User: The target is acyl carrier protein from Cyanidium caldarium: MVTKEEILKKVQSIVSEQLGISKEQVLVDSHFTNDLGADSLDNVELVMAIEEEFNIVISDIDAEKISNVREAVEFIIDKINNKANA

The starting nanobody, numbered sequentially like the target, is: EVQLQESGGGLVQAGGSLRLSCAASGSTSSPVIMGWYRQAPGKQREVVAVISSLRRTYYVDSVKGRFTISRDNAKNTVYLQMNSLKPEDTAVYYCNVKLTYSRDSREWGKGTLVTVSS

Folding the sequences together gives this model.
Amino acid sequence: MVTKEEILKKVQSIVSEQLGISKEQVLVDSHFTNDLGADSLDNVELVMAIEEEFNIVISDIDAEKISNVREAVEFIIDKINNKANA
Amino acid sequence: EVQLQESGGGLVQAGGSLRLSCAASGSTSSPVIMGWYRQAPGKQREVVAVISSLRRTYYVDSVKGRFTISRDNAKNTVYLQMNSLKPEDTAVYYCNVKLTYSRDSREWGKGTLVTVSS
């Protein structure tokens, strides 16, 4: 049973560790590039860390749409729900 | 400390193929991410392809369908098969690994030159 709050905490931890910033700086609407200083490499690797943490697949098209924590959480919830609904 | 040993670069005609290899040795047992990056003269280094320990892959759009990244987790070796090469692929190609998902865990190879002549 994975809640939105649990997903949010995990995503915030991933972002904090990958970007070398405090968890308090990682807000739901923080833009990875504009607010948190992620470059293109950081963004690719954030996607891979999310894939491994949640055991989901993120297409290249979907990866380009994920630019902040809220978008990542929403995508993860959608993917997990699709697996669970099977 | 991880040591990266790249091979496979060289001069090739447009439409040709090359295969790059990079073995990671030292204290690491299994990097979480391995990849290839390139830097053309006067340009910033850009990602070409990366592969996770689960063998999930990403490619920059300009190489999709032409390049294939793979890895051998037992040997901590990453490969880049480059097919249908174009002059715009000319660059120094760098092997890269991350030991953890932390930014500070990144290690770079020395680079290997790939030149694609028209």
């Amino acid at each position: 049973m994975v809640t939105k709050e649990e997903i949010l905490k995990k995503v915030q931890s991933i972002v904090s560790e990958q970007l070398g910033i405090s968890k308090e700086q990682v807000l739901v609407d923080s833009h990875f590039t504009n607010d948190l200083g992620a470059d293109s490499l950081d963004n690719v690797e954030l996607v891979m860390a999310i894939e491994e943490e949640f055991n989901i697949v993120i297409s290249d098209i979907d990866a380009e749409k994920i630019s902040n924590v809220r978008e990542a959480v929403e995508f993860i919830i959608d993917k997990i729900n699709n697996k669970a609904n099977a | 400390e991880v040591q990266l040993q790249e091979s496979g670069g060289g001069l090739v005609q447009a439409g040709g193929s090359l295969r790059l290899s990079c073995a990671a040795s030292g204290s690491t047992s299994s990097p979480v991410i391995m990849g290839w990056y390139r830097q053309a003269p006067g340009k910033q280094r850009e990602v070409v392809a990366v592969i996770s320990s689960l063998r999930r892959t990403y490619y920059v759009d300009s190489v999709k369908g032409r390049f294939t990244i793979s890895r051998d987790n037992a040997k901590n070796t990453v490969y880049l098969q480059m097919n249908s090469l174009k002059p715009e692929d000319t660059a120094v190609y760098y092997c890269n690994v991350k030991l953890t998902y932390s930014r500070d865990s990144r290690e770079w190879g020395k680079g290997t030159l790939v030149t694609v002549s028209s």

Advisor: Every structure and binding outcome here is a computed prediction, not a measurement.

User: What does Arg56Tyr/Thr100Ser do to the nanobody?

Advisor: It gives a poorer predicted binder. In the parent sequence, Arg56 of CDR2 rests against target Glu51, while Thr100 of CDR3 has no consistent partner. The mutant cannot be placed reliably on the target, so its contacts are unknown and neither mutation can be singled out.

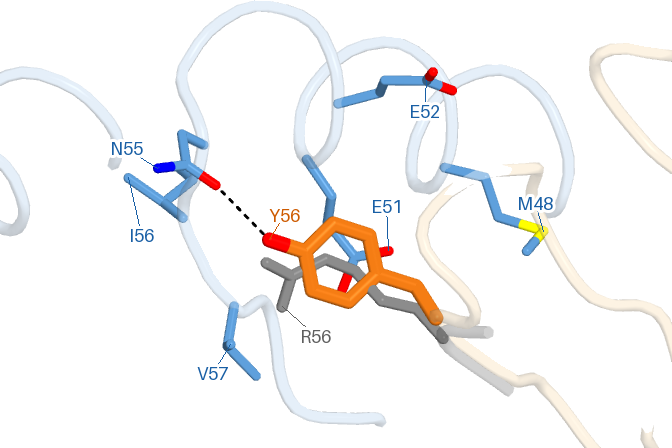
Arg56Tyr, with the old side chain gray, the new one orange, and target residues including Glu51 and Asn55 blue. Each close-up shows one of several predicted models, with close polar atoms joined by dashes; the text follows the consensus of the predictions, so the two can differ.

User: What about Tyr101Arg in CDR3?

Advisor: It is predicted to be harmless, with no gain. Tyr101 lies against target Met48, Ala49 and Glu52 and hydrogen bonds to Glu52. Arginine instead meets target Ile14 and forms a salt bridge with Glu53, apparently an even trade. The parent sequence stays.

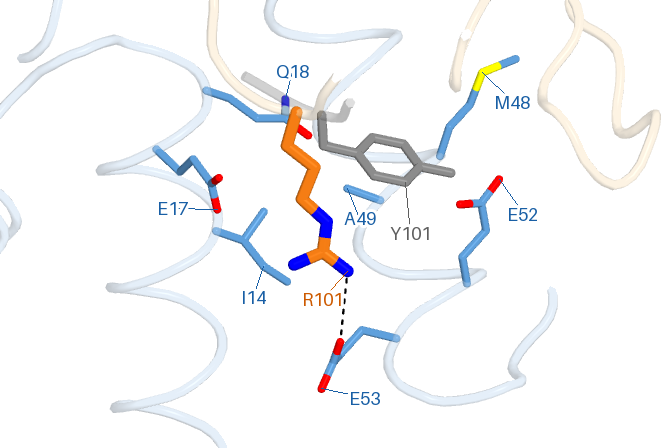
Tyr101Arg with target Ile14, Met48, Ala49, Glu52 and Glu53.

User: And Lys98Arg, in the same loop?

Advisor: The calculation is indifferent, so it is not kept. Both positive side chains pair with target Glu45. Arginine adds a hydrogen bond to target Gln18 but loses lysine's close packing against Glu45.

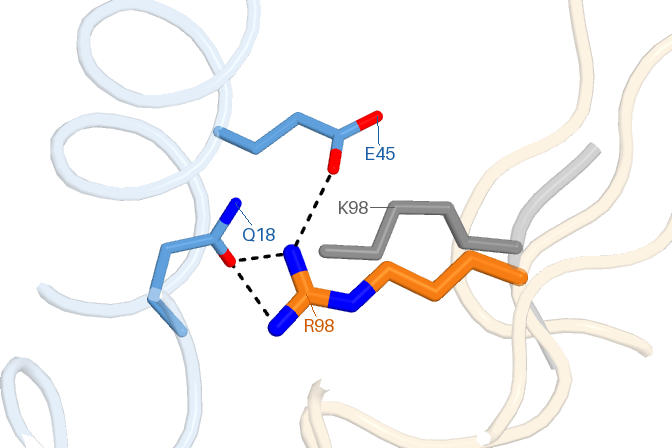
Lys98Arg beside target Gln18 and Glu45.

User: How does Ser52Arg/Arg106Tyr fare?

Advisor: This design is a far poorer predicted binder. Ser52 in CDR2 sits against target Met48, and Arg106 in CDR3 contacts target Leu41 and pairs with Glu45. No dependable complex emerges. Crowding at Met48 and a lost charge pair are both plausible causes.

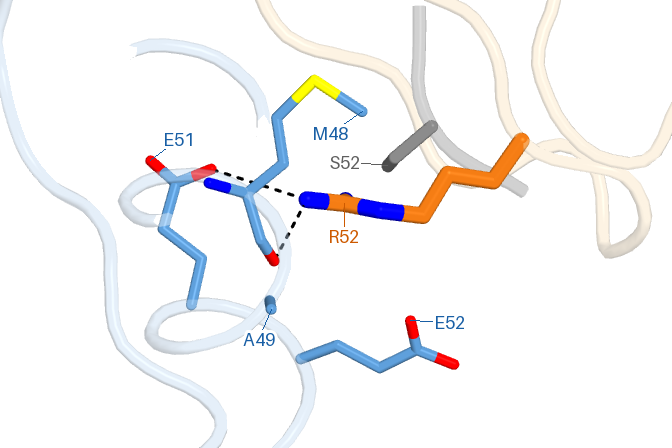
Ser52Arg near target Met48, Ala49, Glu51 and Glu52.

User: What happens with Arg56Asn alone?

Advisor: It is predicted to be harmful. The binding geometry becomes uncertain, but a short, neutral asparagine probably suits acidic target Glu51 less well than a long, positive arginine.

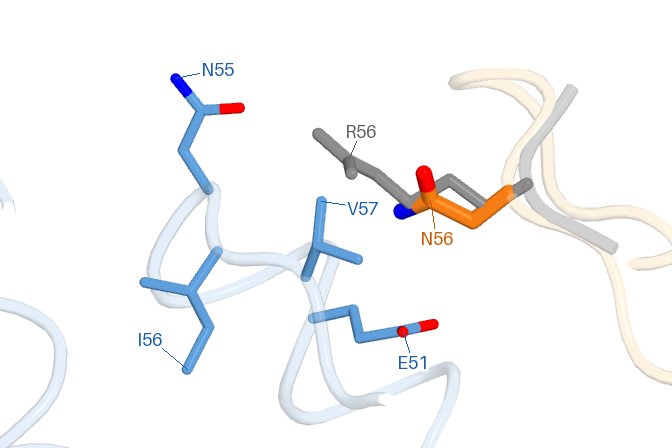
Arg56Asn with target Glu51, Asn55, Ile56 and Val57.

User: And Ile33Val/Ile51Asp?

Advisor: The pair is disfavored by the calculation. Ile33 in CDR1 leans on target Glu45 and Met48, while Ile51 in CDR2 only grazes Met48. With no trustworthy model of the mutant, the reasons are inferred: valine may cover less surface, and aspartate may unsettle a normally hydrophobic position.

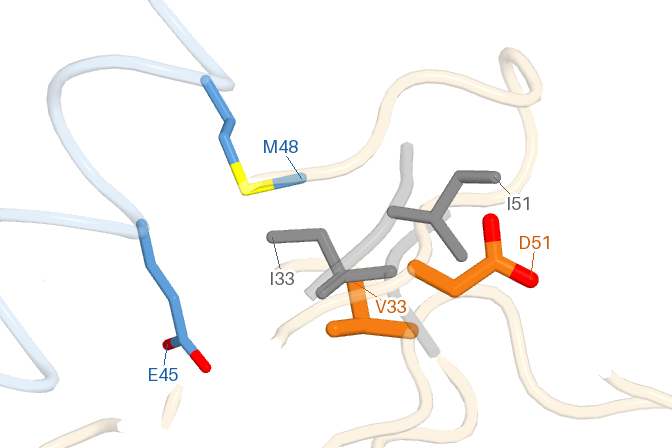
Ile33Val/Ile51Asp near target Glu45 and Met48.

User: What does Lys98Tyr/Ser102Asn do in CDR3?

Advisor: It is predicted to be harmless but is not adopted. Tyr98 only brushes target Glu45, and binder residue 102 skims target Glu17 before and after. Glu45 loses its salt bridges to binder Lys98 and Arg106, so the contacts do not explain the unchanged outcome.

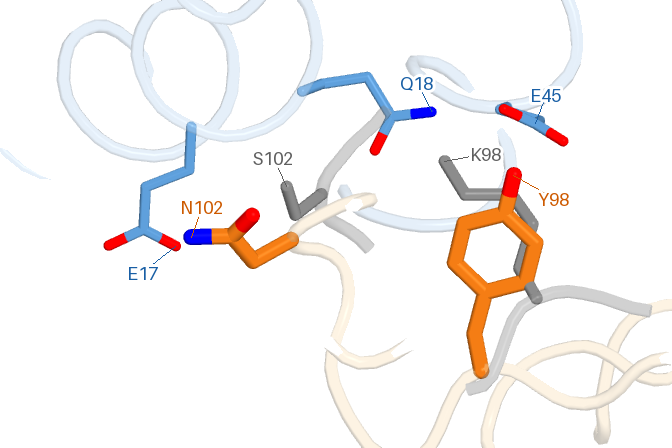
Lys98Tyr/Ser102Asn with target Glu17, Gln18 and Glu45.

User: How about Leu99Pro?

Advisor: It is neither favored nor disfavored. This CDR3 position makes no lasting target contact with either side chain. Binder Arg103 gains a hydrogen bond to the backbone of target Leu19, without evident benefit.

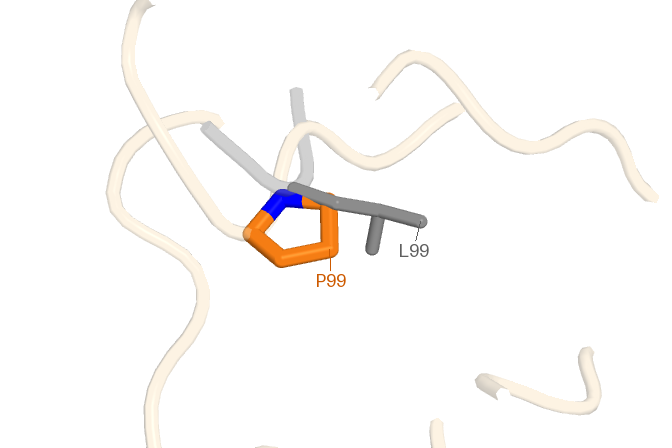
Leu99Pro, with no target residue close enough to draw.

User: And Tyr58Thr/Tyr101Phe?

Advisor: The design is a comparable predicted binder, and the parent sequence stands. Thr58 in CDR2 still touches target Val44, and binder Arg103 again bonds to the target Leu19 backbone. Phe101 keeps the contacts with target Met48, Ala49 and Glu52 but loses the hydrogen bond, suggesting that the hydroxyl is dispensable.

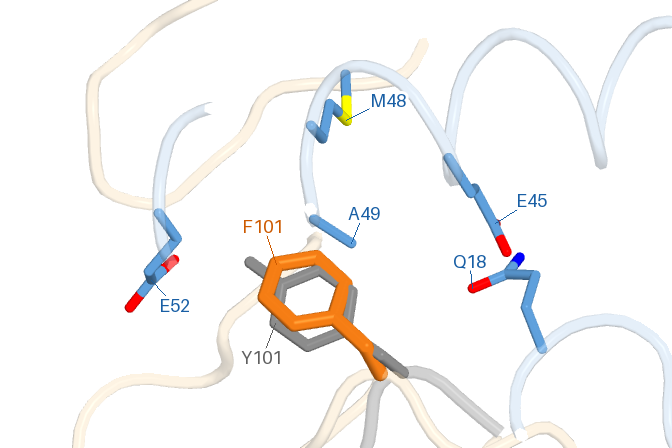
Tyr101Phe with target Met48, Ala49 and Glu52.

User: What comes of Tyr58Met/Lys98His?

Advisor: It is predicted to be harmful. The original residues engage target Val44 and Glu45, respectively, and the mutant has no reliable placement. Mostly neutral histidine could weaken the charge pairing, but an earlier design tolerates neutral Tyr98, so the cause is unresolved.

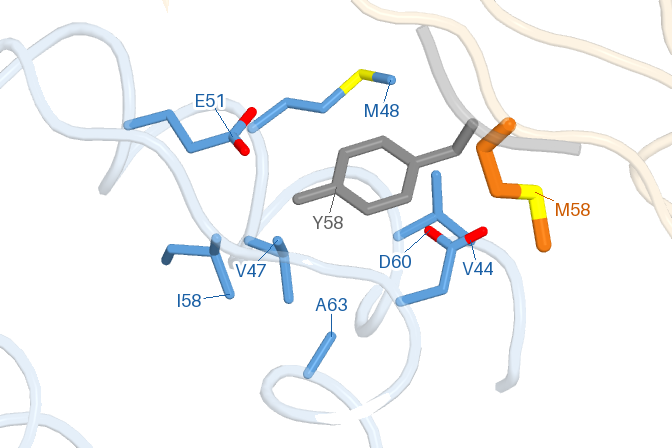
Tyr58Met near target Val44, Val47 and Met48.

User: What about Ser52Thr?

Advisor: It makes a poorer predicted binder. Serine fits against target Met48, and threonine's added methyl group may crowd that spot, although its contacts cannot be modeled with confidence. Limited room would also fit the Ser52Arg/Arg106Tyr result.

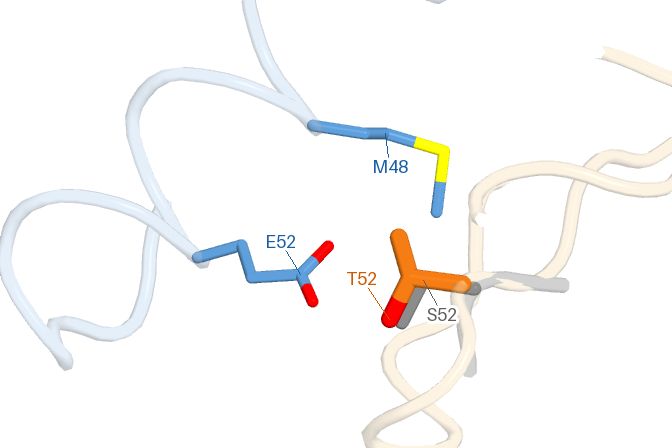
Ser52Thr beside target Met48 and Glu52.

User: And Tyr58His?

Advisor: It is predicted to be harmless, leaving the parent sequence unchanged. Histidine meets target Val44 as tyrosine and threonine do, so this contact seems undemanding.

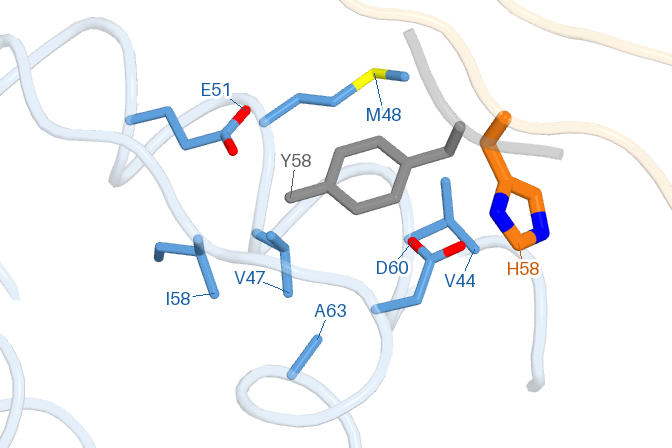
Tyr58His near target Val44, Val47 and Met48.

User: How does Tyr101Trp fare?

Advisor: This design is a better predicted binder and becomes the parent sequence. Tryptophan retains the contacts with target Met48, Ala49 and Glu52 and extends to Gln18. The hydrogen bond to Glu52 is absent in this model, so the gain probably comes from the broader ring covering more surface.

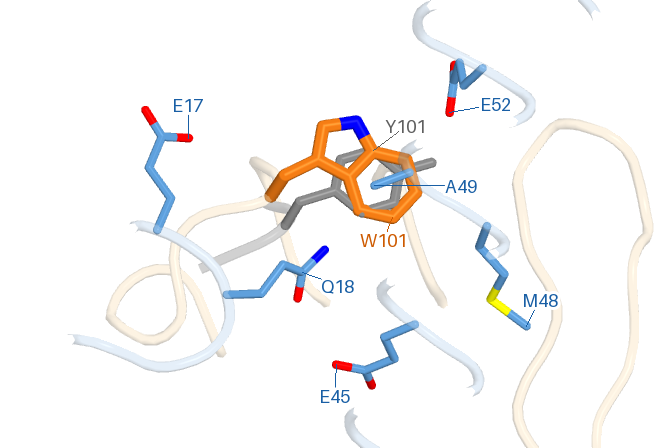
Tyr101Trp with target Gln18, Met48, Ala49 and Glu52.

User: What does Arg56Tyr/Tyr58Met do on that background?

Advisor: It is disfavored by the calculation. In the new parent sequence, Arg56 lies along target Val47, Met48 and Glu51, forms salt bridges with Glu51 and Asp60, and hydrogen bonds to the Ile58 backbone. Tyrosine gives up those bridges, touching target Glu51, Ile56 and Val57 and bonding to Asn55 and the Ile56 backbone. Binder Met58 keeps the target Val44 contact.

Elsewhere, binder Ser52, Lys98 and Arg103 lose contacts, binder Lys64 pairs with target Asp60, and binder Asp61 approaches the like-charged target Glu64. Losing arginine is a plausible cause, given Arg56Asn, but Met58 may contribute.

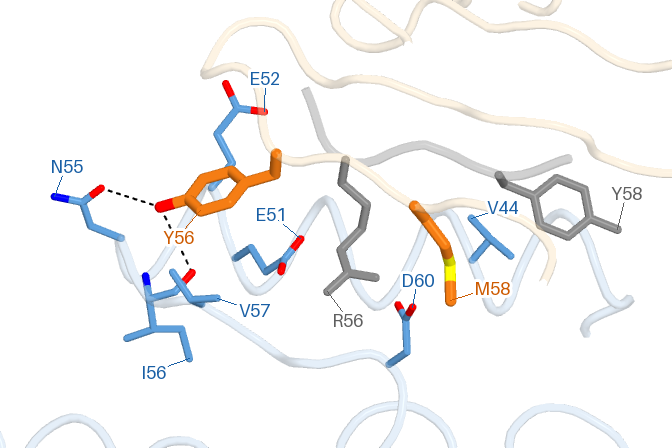
Arg56Tyr/Tyr58Met with target Val44, Glu51, Asn55, Ile56 and Asp60.

User: What about Lys98Arg with Trp101 present?

Advisor: It is predicted to be helpful and is carried forward. Here lysine and arginine both hydrogen bond to target Gln18 and pair with Glu45, so the contacts do not account for the gain. Its neutral result alongside Tyr101 suggests that its value depends on the surrounding loop.

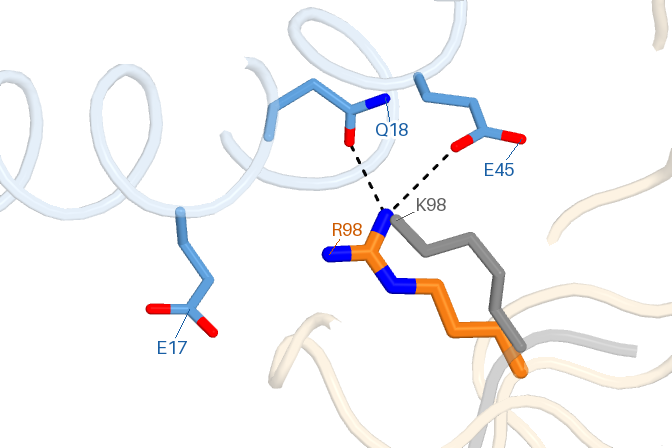
Lys98Arg with target Glu17, Gln18 and Glu45.

User: And Ser53Arg/Arg55Gly in CDR2?

Advisor: The pair is favored by the calculation and joins the parent sequence. Arg53 replaces serine's hydrogen bond to target Glu52 with a salt bridge. Binder position 55 has no stable target contact either way, and binder Arg103 loses its contact with target Gly20. The new charge pair may help, as may glycine's flexibility, but their effects are not separated.

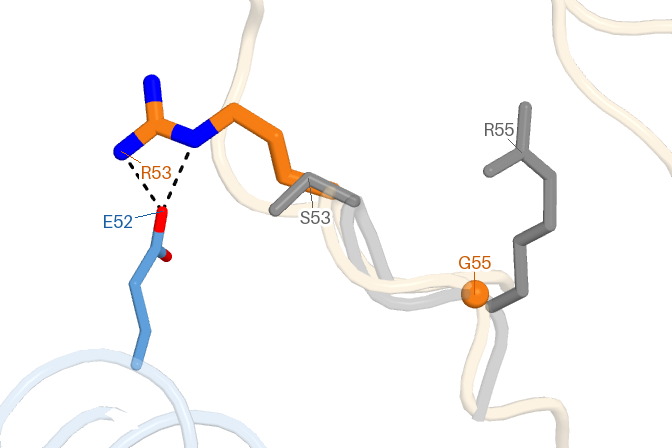
Ser53Arg/Arg55Gly with target Glu52.

User: Which design is best overall, and what does this target want?

Advisor: Ser53Arg/Arg55Gly/Lys98Arg/Tyr101Trp is a far better predicted binder than the start, with a moderately confident modeled interface. Its sequence is: EVQLQESGGGLVQAGGSLRLSCAASGSTSSPVIMGWYRQAPGKQREVVAVISRLGRTYYVDSVKGRFTISRDNAKNTVYLQMNSLKPEDTAVYYCNVRLTWSRDSREWGKGTLVTVSS

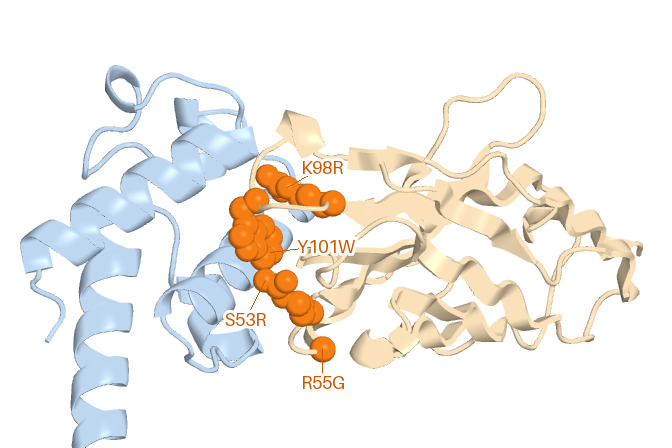
The final complex, with the target pale blue, the binder pale orange and the mutated side chains as orange spheres.

The predictions favor covering the target's hydrophobic helical patch while offering positive side chains to the acidic residues around it. For the patch, they prefer a broad aromatic at binder position 101, with tryptophan over target Met48 and Ala49 and, in the final model, hydrogen bonded to Glu52. Binder Ile33 and a small Ser52 also meet Met48, while binder Val47, Val50 and Tyr58 cover target Leu41. Position 58, which also touches target Val44, accepts histidine too.

Around the patch, the favored design uses arginines: Arg56 reaches target Glu51 and Asp60, Arg53 reaches target Glu52, and Arg106 reaches target Glu45. Arg98 keeps only its hydrogen bond to target Gln18 in the final model.

The predictions argue against enlarging binder Ser52 or replacing Arg56 with a neutral residue. They also disfavor Ile33Val/Ile51Asp and Tyr58Met/Lys98His, though those warnings apply only to the pairs.